A minibinder against a bacterial ABM domain-containing protein

The surface our binder covers is largely one acidic helix, with small hydrophobic patches among its charges and the target's N-terminus nearby. The target is a bacterial ABM domain-containing protein.

Target sequence: MFSPVTIPFGAKMLFNTATIKPGVPFEDVEVALAEMCNVVKDTYGGDKGGFVAGQVYEFSGFVSDEGSLSDSRSAEKHIAIVTYWKSFEQHERSHADKAFKDKFAALAKLCVESKELGYDMLWQGALE

Starting binder: SPSSEFSPELRASMRRLLRASRAGTGDEAAEDILEHSDLDEAEREFFREFAAAKRAREEARARQ

The two are predicted to dock like this:
């Protein structure tokens, strides 16, 4: 689904960056991502699954001069996957499940490396 | 929505659409796929949403 999403304050955020293997057509990455995201959305939603929402991004090549604190920059082509869960435990349960593991493995074949970190929400604002 | 396993035809249709979208012919490819494919109704509904999202992305890029 490609509609706007609502993220409750206090949702846990998982942030994953994945560097794409040289020579991999990006459409292959997009198809693998869509299939993985479809499994997550359809399988782990609601109170029991705990999935709230997610978004996937392709690195645009843009690096903000005004917003950057150092000269360190990632120039490599990568994707960012942001998901919101009711708890880290529910995230870990979904990721241990075979249905998710199979789709993640298909994506992982296309990537050099991937790292997923969990975050607690400190602030959230919206226009009134 | 489609089953948790995308069919080979859905995957191929998505790849074709993505290539065509980058080449500026995404709308033509989407119409052709929807007219001639053997996608089931859930796959067709997903594919329509996927194609619309890619059109919106390409339109946003063109405005920059």

The binder's N-terminal loop lies against target residues A34 to D42, its first helix faces F26 to E35, and its third helix reaches target F2. All structures and binding effects here come from computation, with nothing measured. Each design edits the template, the best binder so far.

We begin with F6M and M14L. In the binder's loop, F6 rests on target A34, E35 and N38, while M14, in the first helix, touches target V31. The pair is predicted to impair binding severely. No reliable bound arrangement emerges, and we cannot separate the two edits.

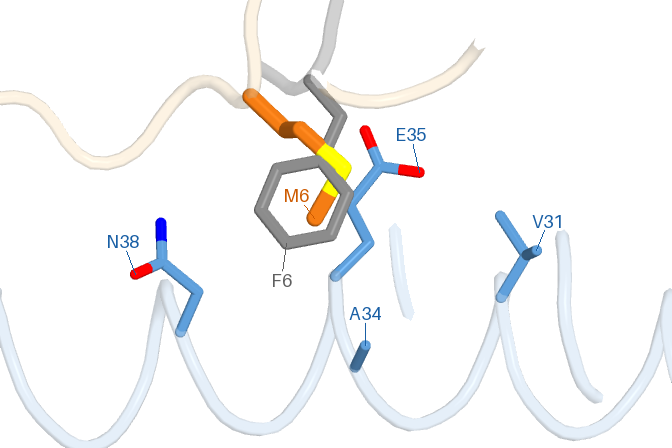
F6M beside target V31, A34, E35 and N38, with the old side chain gray, the new one orange and target residues blue. These views use one predicted model apiece and draw its polar contacts as dashes; a bond that most other predictions lack is treated as absent in the text.

Now take S4G and A53F. Loop residue S4 only grazes the target around N38, and A53, in the third helix, contacts target F2. The prediction is improved binding, so both edits enter the template. The backbone of G4 hydrogen-bonds to target N38, replacing a bond from binder S3, while binder F53 and F46 lie against target F2. Glycine's flexibility or the added aromatic surface could be responsible.

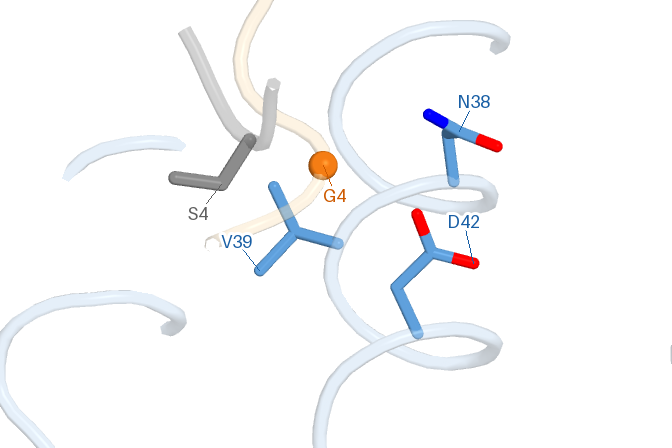
S4G with target N38, V39 and D42.

Next come R11Y and F50Y. R11, in the first helix, lies on target V31 and forms a salt bridge with E35; F50, in the third, meets target F2. This design is predicted to impair binding greatly, and its placement becomes uncertain. Losing arginine's charge is a plausible cause, though neither edit is isolated.

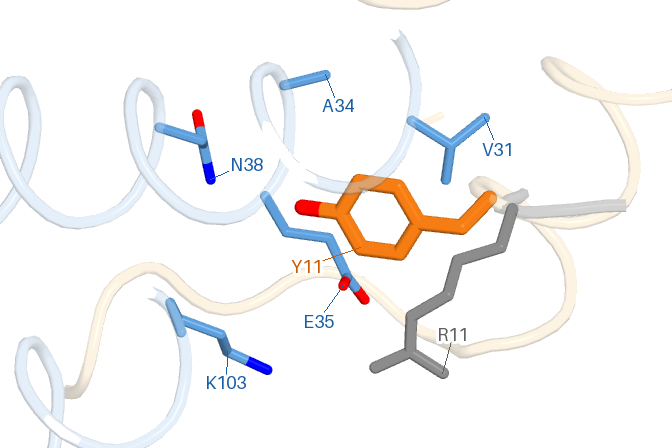
R11Y with target V31, E35 and K103.

F6M returns, this time alone, replacing the ring that covers target A34, E35 and N38. Predicted binding is sharply impaired, with no dependable docking. So this edit suffices, probably because flexible methionine cannot reproduce phenylalanine's broad, flat surface.

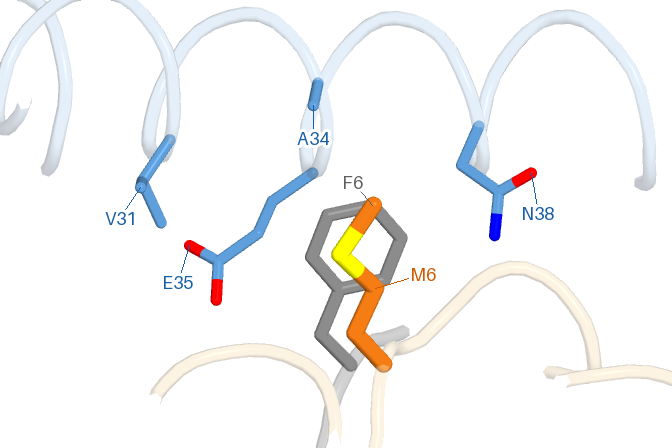
F6M with target A34, E35 and N38.

F6Y adds a hydroxyl to that same ring over target A34, E35 and N38. It is predicted to impair binding. Tyrosine keeps the packing and even hydrogen-bonds to the backbone of target A34, although binder F46 leaves target M1. Perhaps the new bond does not repay the cost of taking the hydroxyl out of water.

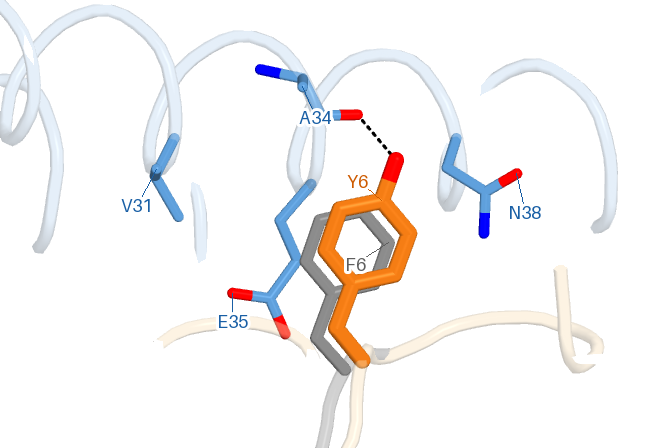
F6Y against target A34, E35 and N38.

Consider P2R with L18M. P2, in the loop, has no lasting contact, and L18, in the first helix, sits against target E27 and E30. Together they are predicted to impair binding. R2 just brushes target T43, and M18 extends its packing to target V31, so these contacts offer no clear explanation.

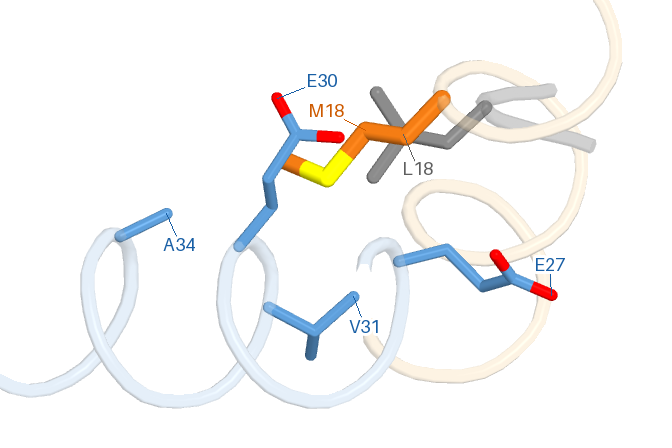
L18M with target E27, E30 and V31.

R15K changes a first-helix arginine that pairs with target D28 and leans on V31. Predicted binding is essentially unchanged, and we keep arginine. Lysine preserves both interactions and also touches target E27, which suggests that either long, positive side chain serves here.

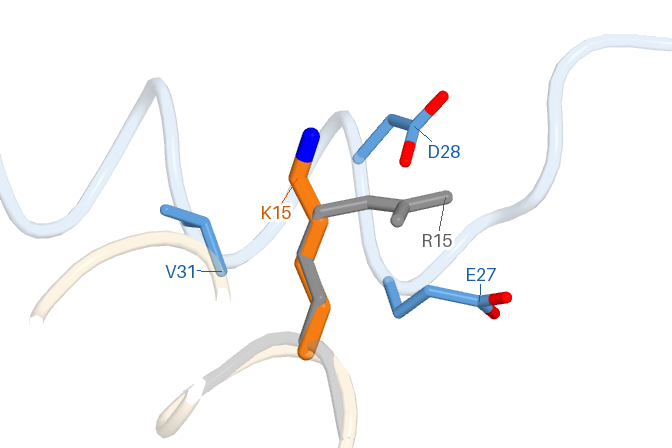
R15K with target E27, D28 and V31.

Near the end of the third helix, R61Q replaces the salt-bridge partner of target E58. The edit makes little difference to predicted binding, and the template stands. Glutamine finds no regular partner, so this peripheral bridge seems to contribute little.

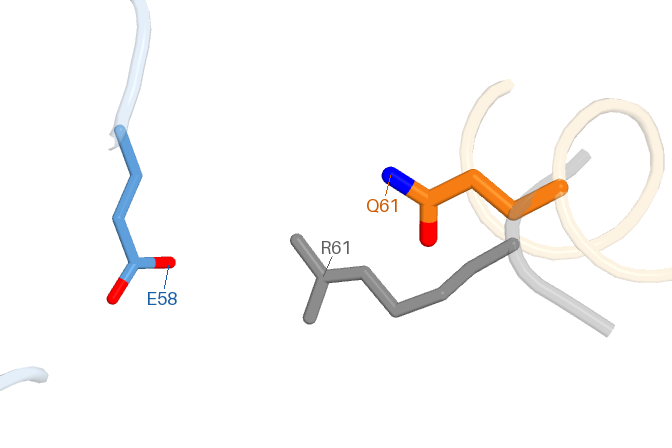
R61Q near target E58.

Also in the third helix, K54R replaces a lysine that now scarcely reaches target E30. It is predicted to improve binding, and we carry it forward. Yet R54 has no persistent target contact. Binder E5 regains a salt bridge to target K103, but that also happens in designs that do not improve, so the gain remains unexplained.

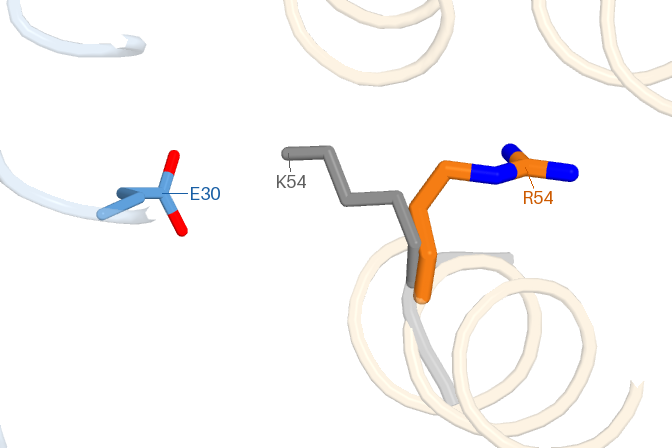
K54R near target E30.

F46S and F53M swap out two third-helix rings, both resting on target F2. Here the prediction is impaired binding. M53 still touches that target ring, but S46 does not, and binder E49 and F50 lose it as well. The likely reason is a loosened cluster around target F2, with each edit's share unknown.

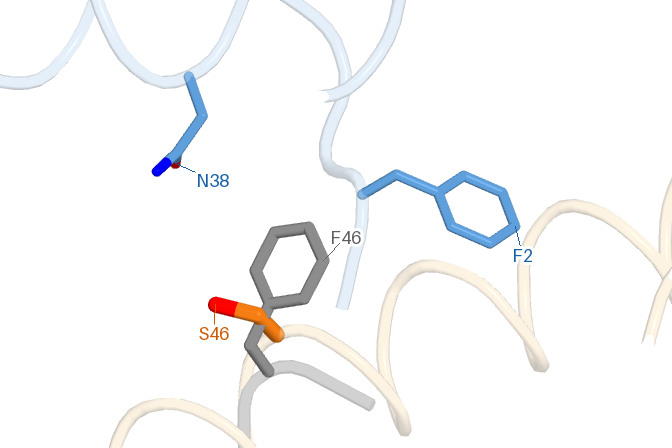
F46S with target F2 and N38.

Back in the first helix, we have M14V and L18K. M14 lightly touches target V31 and A34, while L18 lies against target E27 and E30. The combination is predicted to impair binding heavily, leaving no trustworthy complex. Lysine might seem suited to those glutamates, but it sacrifices leucine's hydrophobic shape, and valine is poorer at forming helices. Either could matter.

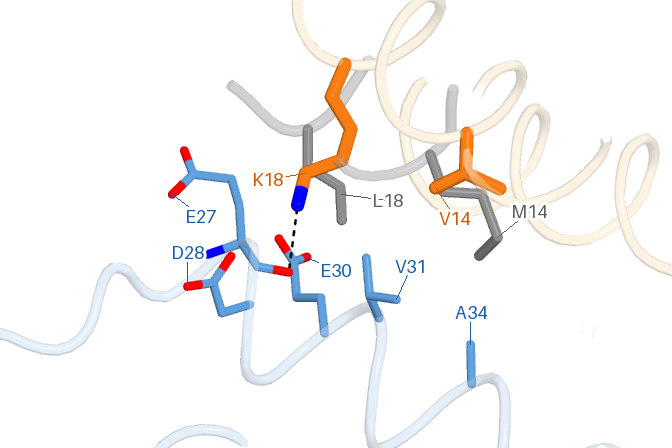
M14V and L18K with target E27, E30, V31 and A34.

Now E5R comes with F53A. Loop residue E5 packs against target K103 and pairs with its charge, and F53 covers target F2. A large impairment of binding is predicted. R5 puts one positive charge beside another, and although A53 still meets target F2, binder F46 loses it. Repulsion and reduced packing may both contribute.

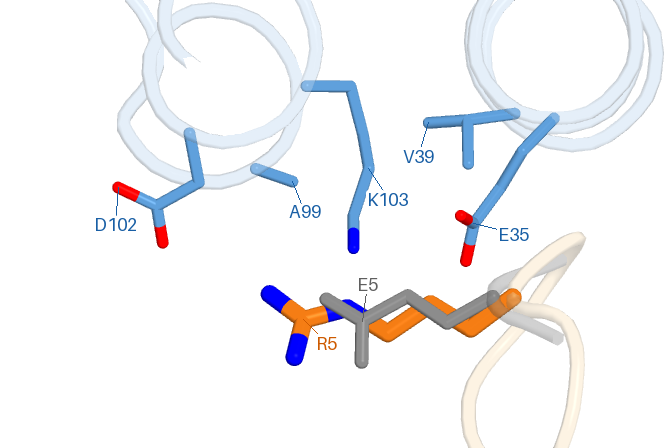
E5R with target E35, D102 and K103.

L18M now appears by itself, at the leucine lying on target E27 and E30. It is predicted to impair binding strongly. Methionine touches the same glutamates, while binder R15 loses its packing on target E27. That hardly explains so large an effect, though leucine's branched shape may simply fit better.

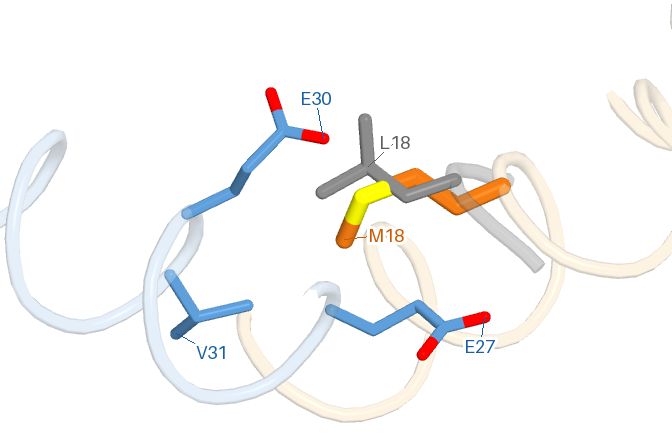
L18M against target E27, E30 and V31.

In the loop, S3P replaces a serine that only skims target V39 and T43. Binding is predicted to improve, and proline joins the template. P3 settles on target D42 and makes a backbone hydrogen bond to T43, while binder P2 reaches target A99 and binder F46 reaches target N38. Proline restricts the backbone, which may hold the loop in a shape that suits this surface.

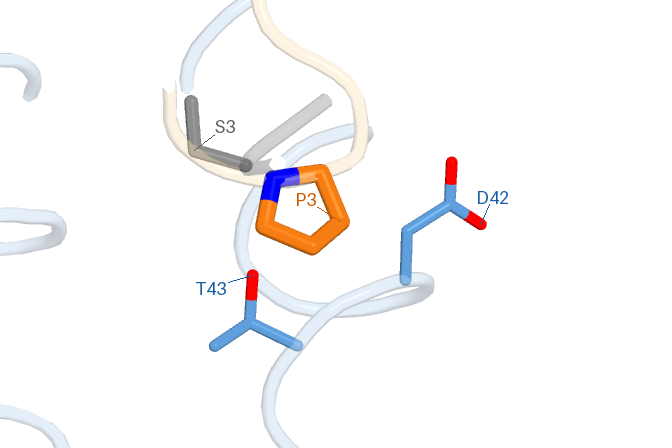
S3P with target D42 and T43.

E5D shortens the glutamate that lies along target K103, forms a salt bridge with it and sits near target E35. This is predicted to impair binding. Aspartate keeps the bridge but loses the packing, and binder P2, P3 and G4 give up contacts with target A99, D42 and N38, respectively. The shorter reach seems to pull the loop out of place.

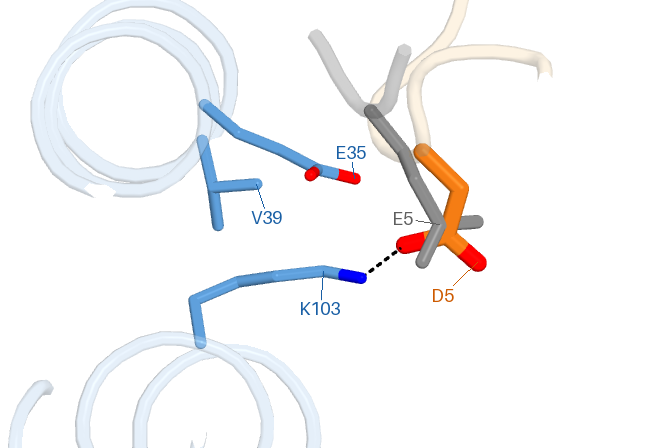
D5 replacing E5 in the edit E5D, near target E35, V39 and K103.

Then there are R22E and F50Y. R22, in the first helix, leans on target F26, and F50 on target F2. Predicted binding holds about level, so we adopt neither. E22 has no stable contact, while Y50 stays on target F2. Unless their effects cancel, both are tolerated, which points toward R11Y as the earlier problem, albeit on a different template.

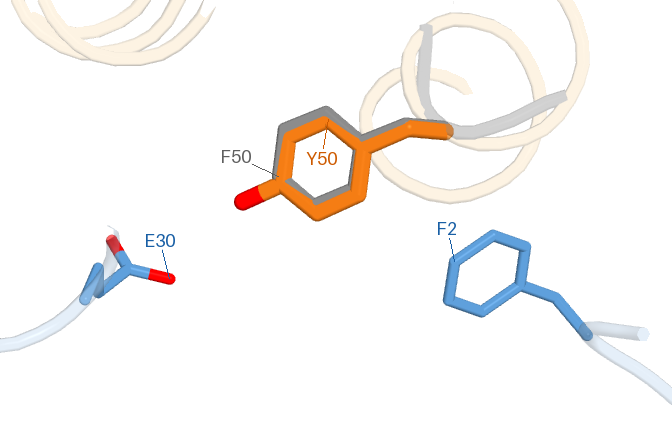
F50Y with target F2 and E30.

F6R and R19H alter the loop's ring over target A34, E35 and N38, and a first-helix arginine that packs and pairs with target E27. The design is predicted to impair binding drastically, and no credible bound position is found. Removing the ring fits what we saw with methionine, but the mostly neutral histidine could also cost a salt bridge.

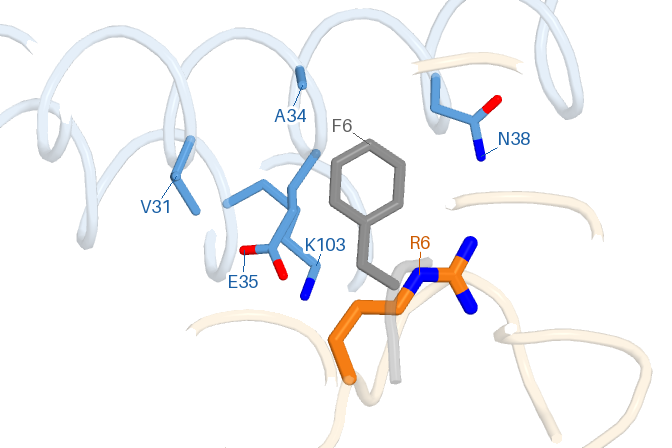
F6R with target A34, E35 and N38.

The best design overall carries S3P, S4G, A53F and K54R. Its modelled interface is confident, and it is predicted to bind far better than the start.

Final binder: SPPGEFSPELRASMRRLLRASRAGTGDEAAEDILEHSDLDEAEREFFREFAAFRRAREEARARQ

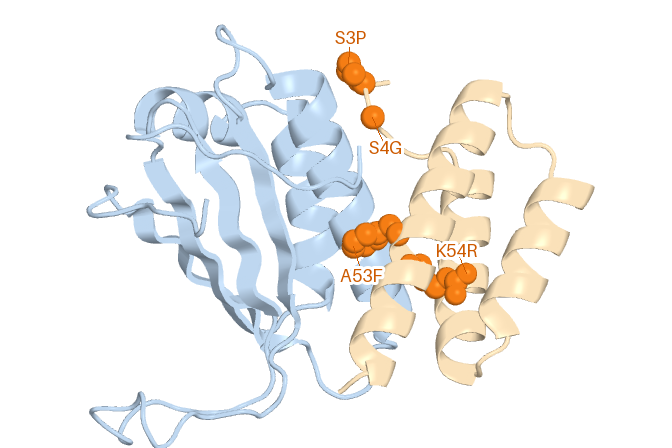
The final complex, with the target pale blue, the binder pale orange and side chains that differ from the start as orange spheres.

So what does this target want? The predictions favor phenylalanine at binder position 6, over target A34, E35 and N38, and leucine at 18, against target E30. They favor proline at binder position 3, beside target D42 and T43, and the length and charge of glutamate at 5, beside target K103. Glycine at 4 and aromatic rings at 46, 50 and 53, around target F2, also look useful, though they were only changed alongside other edits.

Along the acidic helix, the modelled interface uses positive side chains at binder positions 11, 15, 19 and 57, facing target E35, D28, E27 and E30. Lysine serves at 15, arginine is favored at 54 for unclear reasons, and the charge at 61 appears dispensable. The predictions argue against methionine at 6 or 18, tyrosine at 6, and aspartate or probably arginine at 5. On this charged surface, they favor side chains that fit closely over ones that merely add a polar bond.